How can a nanobody cover a surface where methionines and aromatic rings lie among charged side chains? Burying nonpolar groups is favorable, but a charge stripped of water needs a partner. The target posing this problem is 50S ribosomal protein L17 from Microascaceae.

Target sequence: MAGGLVKYRHLSRKSSARKALLRSQVTALVMHEHIQTTYAKAKESQRLAEKLITLAKRNTVTSRKQVQGMLYTPHALLPRVFGELANRYKDRAGGYTRVTRTEPANIYDQAEYAILEFVDGPRDSRFMMTAMAVARDRARGVESTDITKKNVEKVTRLRGTEEFEKMVNRLKRRWGSALAENWEADPPHIAAKK

Starting nanobody: QVQLQESGGGLVQPGGSLRLSCAASGSTDDIIQMGWYRQDPGKGRELVALIRPFLPPHYAGSVKGRFTISRDNAKNTVYLEMSSLKPEDTAVYYCNAVELLFASFRESFWGQGTQVTVSS

The predicted pose of the binder on its target:
Amino acid sequence: MAGGLVKYRHLSRKSSARKALLRSQVTALVMHEHIQTTYAKAKESQRLAEKLITLAKRNTVTSRKQVQGMLYTPHALLPRVFGELANRYKDRAGGYTRVTRTEPANIYDQAEYAILEFVDGPRDSRFMMTAMAVARDRARGVESTDITKKNVEKVTRLRGTEEFEKMVNRLKRRWGSALAENWEADPPHIAAKK
Amino acid sequence: QVQLQESGGGLVQPGGSLRLSCAASGSTDDIIQMGWYRQDPGKGRELVALIRPFLPPHYAGSVKGRFTISRDNAKNTVYLEMSSLKPEDTAVYYCNAVELLFASFRESFWGQGTQVTVSS
Repeated sequence: MAGGLVKYRHLSRKSSARKALLRSQVTALVMHEHIQTTYAKAKESQRLAEKLITLAKRNTVTSRKQVQGMLYTPHALLPRVFGELANRYKDRAGGYTRVTRTEPANIYDQAEYAILEFVDGPRDSRFMMTAMAVARDRARGVESTDITKKNVEKVTRLRGTEEFEKMVNRLKRRWGSALAENWEADPPHIAAKK
Repeated sequence: QVQLQESGGGLVQPGGSLRLSCAASGSTDDIIQMGWYRQDPGKGRELVALIRPFLPPHYAGSVKGRFTISRDNAKNTVYLEMSSLKPEDTAVYYCNAVELLFASFRESFWGQGTQVTVSS
């Protein structure tokens, strides 16, 4: 137990640095709806982000104090947490976030990296893929399939058609713009290859 | 949607130092990575350094220990501090930003480049 004093000081310093890192990652997640980090750090932050949403849904004096302690810029972010985010998940019992591993296979070792994101957010995969399908159909001058139209109804039910149409127009502009011309999502020398 | 403006290039003697800057403007909230690349005429762009918010910086072996990448989040600006410059560091240096669209789908943006020349 005496050796525990040195251990406790070391663990205390690591615990404080770990807390600061996790707080900064949760803050960035609330601000941007997604972050990239290592898989391990993403899973740690995921637990805290799930707790943050649960507290936001309770919306008590105690839960507000707890959320304030989880964020670096609480005054700027509390209205978003207790408003938009809490409302987004009011009918969901859990699973407010998703961790997706980044595929390795470039000159940089990215095998341990991951994206942590809030589900059903502005950049949710179903929302974005549906918006991309519509953007492609409109750029080609063809009518969307019945499956695509059904997906549009699903993704616009909660978020409305205005937000969806704005994203469709953004994607259509990118596919036709010189800035998107001939460029991949990653720079060519870091694209996934095997 | 993202625009990048490089500055800080120029002519410098071997062993000298330069600081490159890359200011990002537009819709920058979804940028997950920024970096510097360089290009000799007739060759492809080669990576120099990368910075990501929650990961350590990455450097090409040829510049490790001599170059330092850093970020000023308030200004949305990334810097490359280059020291102990050698003639082989002569190139056009390009700033790159990677925007996450969704899941693993990403989009790259490039600046116009800034010339760095190391010679007597």

All structures and binding effects here are computed; no binder was made or assayed. Numbering runs sequentially along each chain, and residues belong to the binder unless marked as the target's.

What do Asp29Asn, Phe54Arg and Phe105Ser do to the starting design?

Prediction: The mutant is a far poorer predicted binder and is dropped. It has no reliable pose. In CDR2, Phe54 lay against target Ser24, Gln25, Ala28 and Ile35, while Phe105 in CDR3 met target Met132. Polar replacements probably suit these uncharged patches badly.

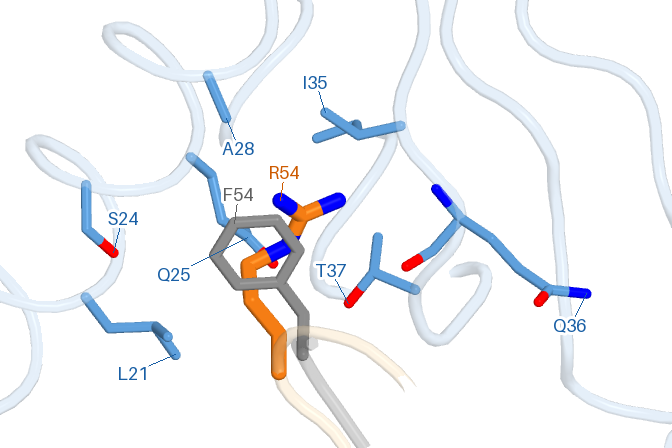
Phe54Arg is laid onto the earlier pose near target Gln25 and Ile35, with the old side chain gray, the new orange and target residues blue. These views use one predicted model apiece and draw its polar contacts as dashes; the discussion ignores those that don't recur across predictions.

How does the starting design respond to Leu55Asp, Leu101Ile, Phe105Tyr and Arg106Lys?

Prediction: This mutant comes out far ahead in the prediction and becomes the best design so far. Asp55 keeps leucine's contacts with target Thr37 and Tyr113, adding a hydrogen bond to that threonine and a salt bridge to target Lys41. Ile101 and Tyr105 reach target Trp175, and Lys106 hydrogen-bonds to target Gln36, which arginine only grazed. Better polar pairing probably helps, but the pose also shifts, and no substitution can be credited alone.

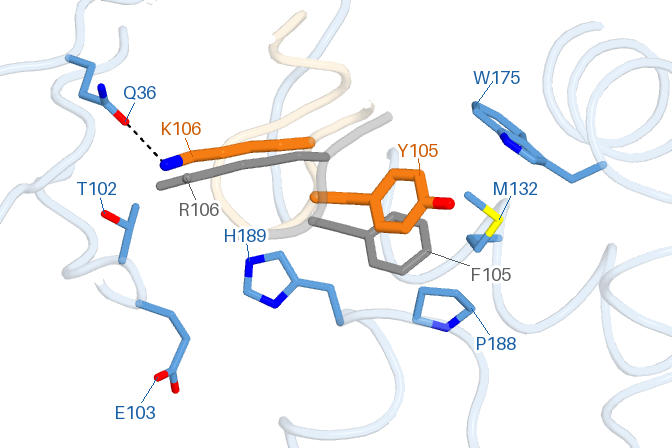
Arg106Lys and Phe105Tyr are shown with target Gln36, Thr102, Met132 and Trp175.

What if this design receives Asp29Ser, Phe102Leu and Tyr105Leu?

Prediction: The set is predicted to impair binding and is not kept. Phe102 spanned Ser125, Met128 and Met129 on a target helix, whereas leucine, in a shifted pose, reaches only Met128. Leu105 leaves target Met132 and Trp175 for His189. Broad rings seem to cover this surface better.

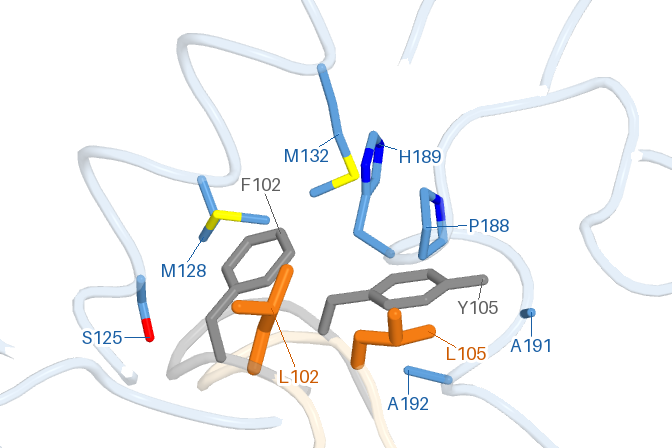
Phe102Leu and Tyr105Leu appear beside target Met128, Met132 and His189.

Suppose Asp29Ser comes with Ile32Val and His58Asn instead?

Prediction: The result is a better predicted binder, and all three substitutions carry forward. Ser29 only brushes target His32, as aspartate did, and Val32 still rests on target Gln36. Asn58 stays against target Asp109 but gives up a hydrogen bond to the backbone of target Tyr108. Although Phe54 gains contact with target Thr37, the contacts do not clearly explain the improvement.

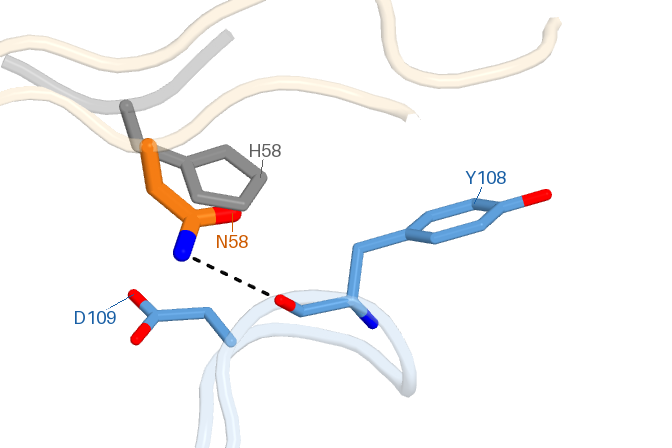
His58Asn is drawn with target Tyr108 and Asp109.

What follows from adding Gln33Lys, Ile101Arg and Phe102Leu?

Prediction: They are predicted to impair binding severely and are discarded. No dependable pose emerges. Arginine would bring positive charge to where Ile101 met target Trp175 and Arg123, and leucine again removes the ring from the target's methionines. Either could be costly.

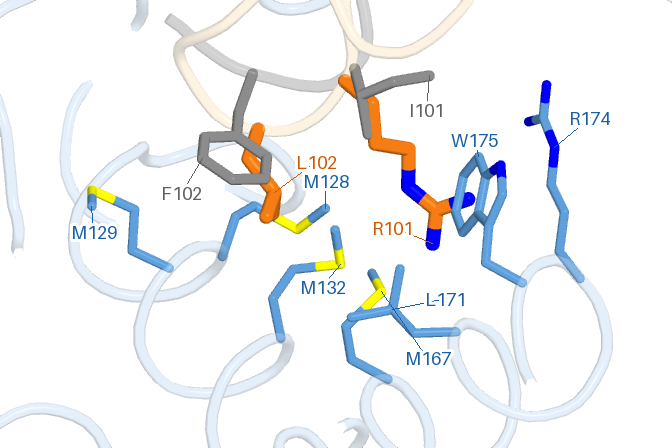
Phe102Leu and Ile101Arg are overlaid on the earlier pose near target Met128, Met132 and Trp175.

How do Arg52Glu, Ile101Glu and Glu107Ile compare with the best design so far?

Prediction: This mutant falls far behind in the prediction and cannot be placed with confidence. Arg52 formed a salt bridge with target Asp109, and Glu107 another with target Arg174. Reversing one charge and deleting the other would presumably break both.

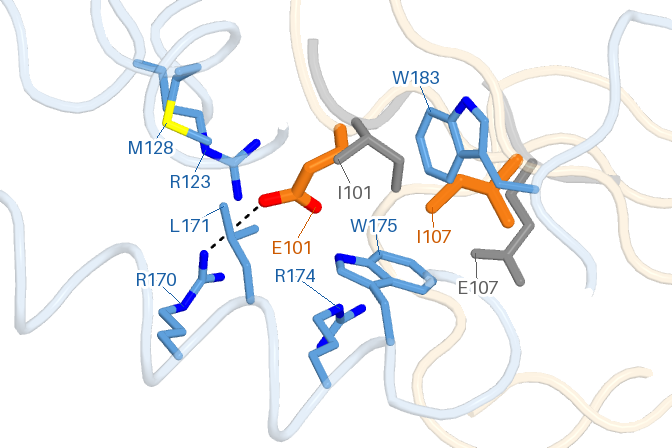
Ile101Glu and Glu107Ile are shown among target Arg123, Arg174 and Trp175.

What is the effect of Glu99Gln with Glu107Leu?

Prediction: The pair gives a much poorer predicted binder, so both glutamates stay. Each formed a salt bridge with target Arg174. Gln99 now hydrogen-bonds to target Trp175 and Leu107 lies against it, but these neutral contacts apparently cannot replace the charge pairing.

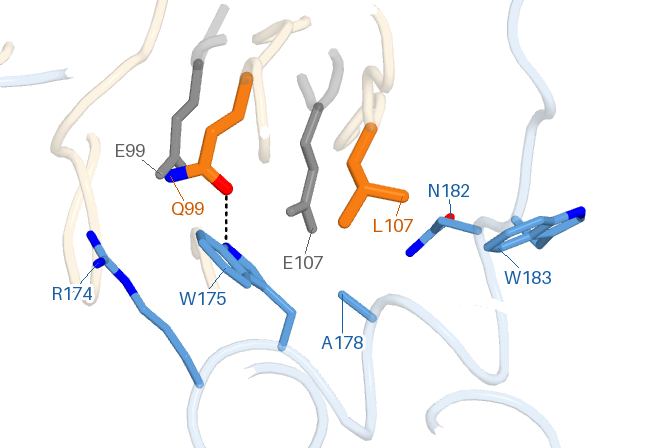
Glu107Leu and Glu99Gln appear with target Arg174 and Trp175.

Where do Ser29Asp and Asp55Ile leave the design?

Prediction: It ends up far behind in the prediction, and neither is retained. Position 29 hardly touches the target either way. Ile55 still contacts target Thr37 and Tyr113, but loses the hydrogen bond to the threonine and the salt bridge to target Lys41. The missing carboxylate is the likelier cause.

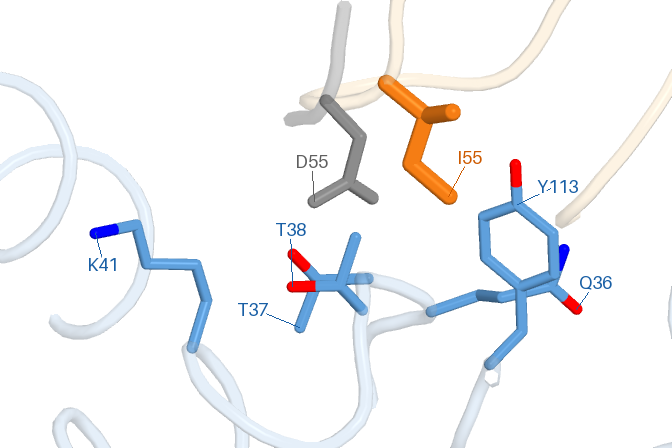
Asp55Ile is drawn beside target Thr37, Lys41 and Tyr113.

What happens with Ser29Asn and Phe54Tyr?

Prediction: These are predicted to impair binding greatly and are set aside. The mutant has no trustworthy pose. Phe54 sat among target Leu21, Ser24, Gln25, Ala28, Ile35 and Thr37, where an added hydroxyl may lack room or a partner. Asn29 could also contribute.

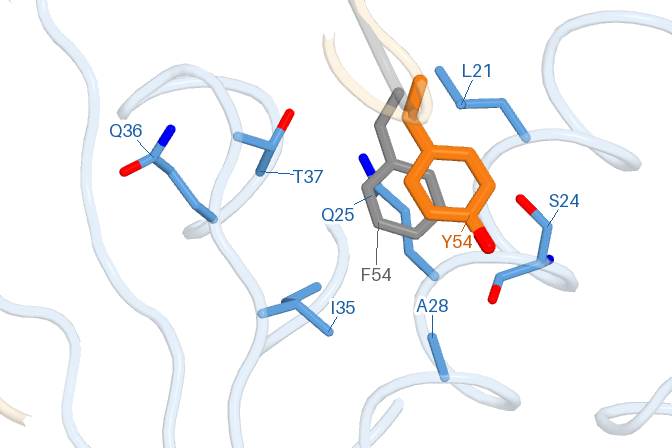
Phe54Tyr is placed on the earlier pose among target Leu21, Gln25 and Ile35.

How does a mutant carrying Gln33Trp, Phe54Gln, Ile101Tyr and Glu107Thr fare?

Prediction: It is a far poorer predicted binder than the best design so far, and its placement is uncertain. It removes the ring at 54 and an acid facing target Arg174 while enlarging two other side chains, so the cause cannot be singled out.

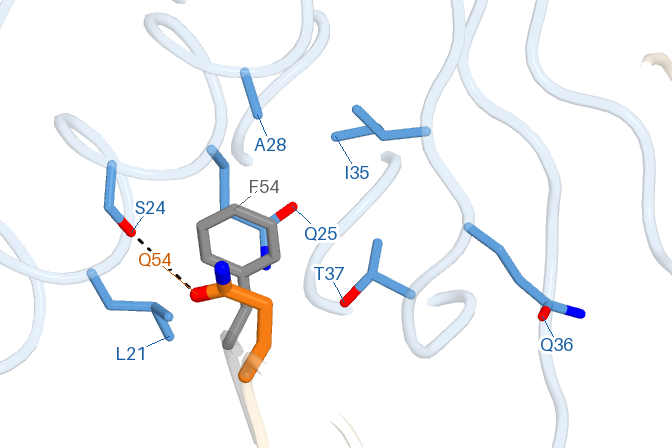
Phe54Gln is shown with target Ser24, Gln25 and Ile35.

What about Phe102Leu together with Ala103Lys?

Prediction: The combination comes out far behind in the prediction and is dropped, with no convincing pose. Ala103 fitted against Thr100 and Ile115 on the target's strands. A long, charged lysine may not fit there, compounding the loss of the neighboring ring.

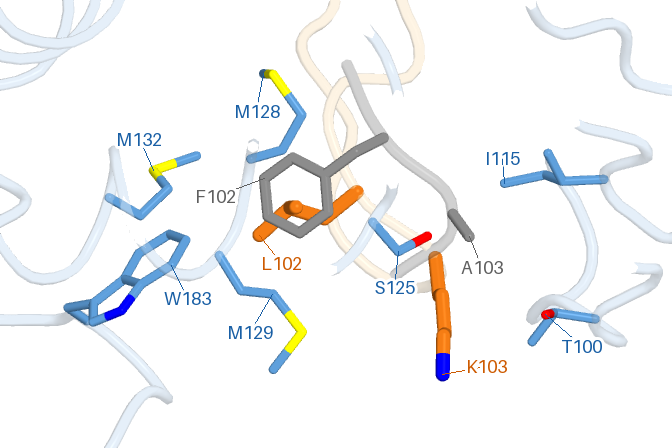
Phe102Leu and Ala103Lys appear near target Thr100, Ile115 and Met128.

Do Ser104Pro and Ser108Arg change the picture?

Prediction: They are predicted to improve binding, making this the best design so far. Pro104 only skims the target, as serine did, and Arg108 adds a glancing contact with target His189. Proline might stiffen CDR3 in a useful shape, but the contacts offer no clear explanation.

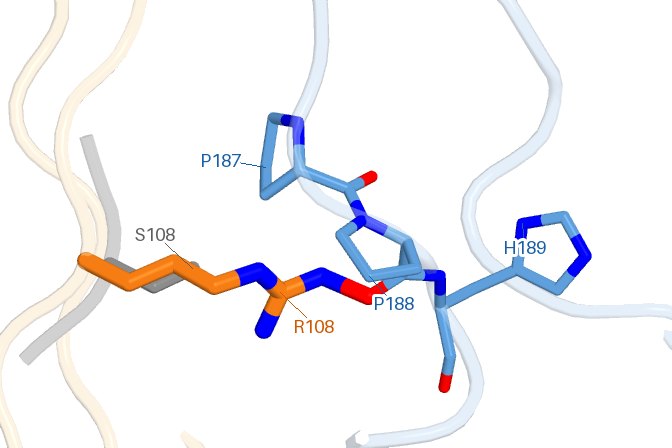
Ser108Arg is drawn with target Pro187, Pro188 and His189.

What do Arg52Thr, Leu100Phe and Ile101Asn do to that design?

Prediction: A much poorer predicted binder results, lacking a reliable pose, and it is rejected. Threonine cannot reproduce the salt bridge to target Asp109, and asparagine offers target Trp175 less nonpolar surface. Phenylalanine may also crowd target His34 and Ile115, where Leu100 lay.

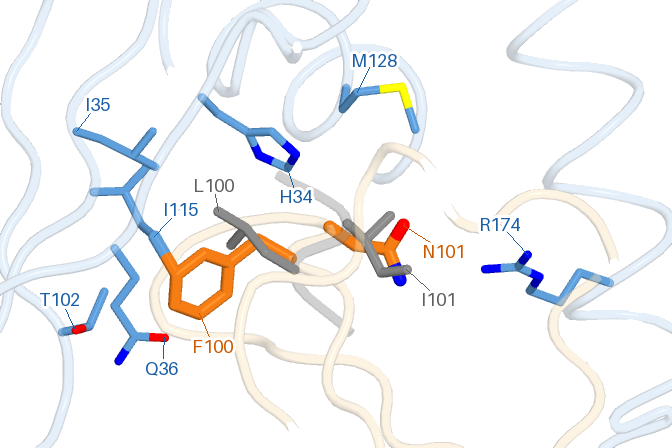
Leu100Phe and Ile101Asn are shown beside target His34, Ile115 and Arg174.

How do Ala103Leu and Tyr105Leu perform?

Prediction: This mutant lands far behind in the prediction and is not kept. Leu103 meets target Thr100 and Ile115, just as alanine did. Leu105 retains tyrosine's contact with target Trp183 and adds target Met132. The contacts do not explain the loss, though crowding or a missing ring might.

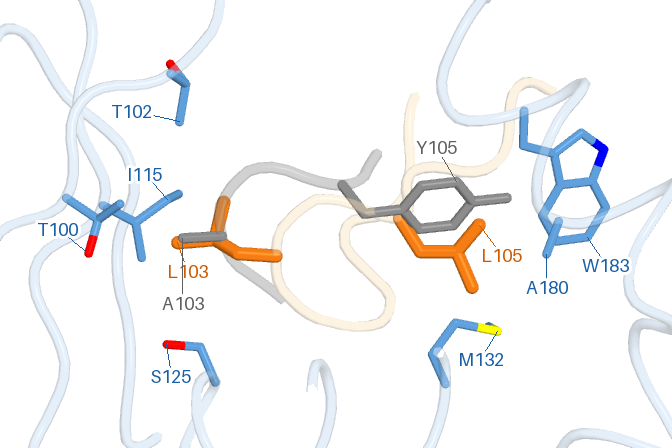
Ala103Leu and Tyr105Leu appear with target Thr100, Ile115, Met132 and Trp183.

What comes of Arg52Glu with Arg108Gln?

Prediction: The mutant is a poorer predicted binder, so both arginines remain. Glu52 preserves the hydrogen bond and packing with target Tyr113, but sets a negative charge beside target Asp109, formerly a salt-bridge partner. Repulsion is a plausible cause, since position 108 makes little contact in either form.

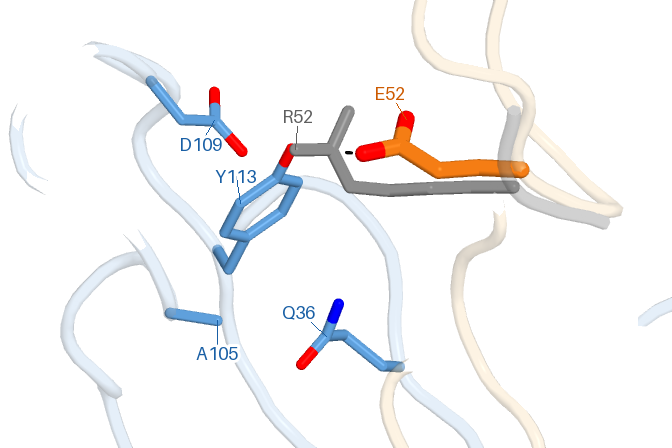
Arg52Glu is drawn near target Asp109 and Tyr113.

How does the design take Phe54Val and Asn58Gly?

Prediction: These substitutions are predicted to impair binding sharply and are discarded. Phenylalanine touched target Leu21, Ser24, Gln25, Ile35 and Thr37, of which valine reaches only Gln25. Glycine loses asparagine's hydrogen bond and packing with target Asp109. Both replacements appear too small for their sites.

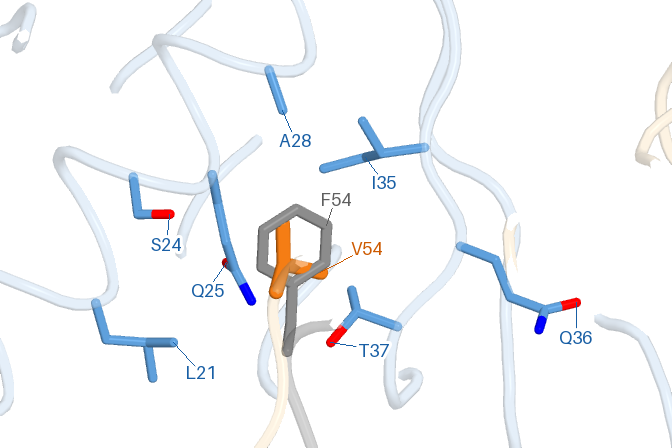
Phe54Val is shown among target Leu21, Gln25, Ile35 and Thr37.

The best design overall, a far better predicted binder than the start, carries Asp29Ser, Ile32Val, Leu55Asp, His58Asn, Leu101Ile, Ser104Pro, Phe105Tyr, Arg106Lys and Ser108Arg.

Final sequence: QVQLQESGGGLVQPGGSLRLSCAASGSTSDIVQMGWYRQDPGKGRELVALIRPFDPPNYAGSVKGRFTISRDNAKNTVYLEMSSLKPEDTAVYYCNAVELIFAPYKERFWGQGTQVTVSS

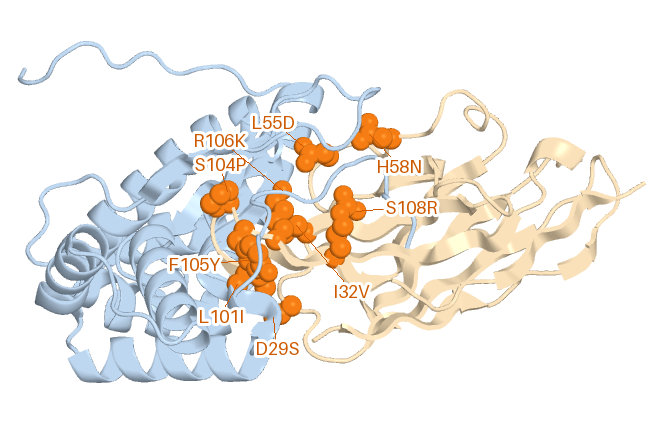
The whole final complex shows the target in pale blue, the binder in pale orange and the side chains that differ from the start as orange spheres.

Because substitutions came in groups, the target's preferences at single positions are inferences. In CDR2, the predictions favor phenylalanine at 54, flanked by Arg52 for target Asp109 and Asp55 for target Lys41 and Thr37. In CDR3, they favor aliphatic side chains at 100 and 101, phenylalanine at 102 over the target's methionines, a small residue at 103 and an aromatic one at 105. Glutamates at 99 and 107 pair with target Arg174, and Lys106 bonds to target Gln36. The predictions argue against neutralizing or reversing the paired charges, trading the rings for smaller side chains, and putting polar groups at 54 or 101, even a tyrosine's hydroxyl.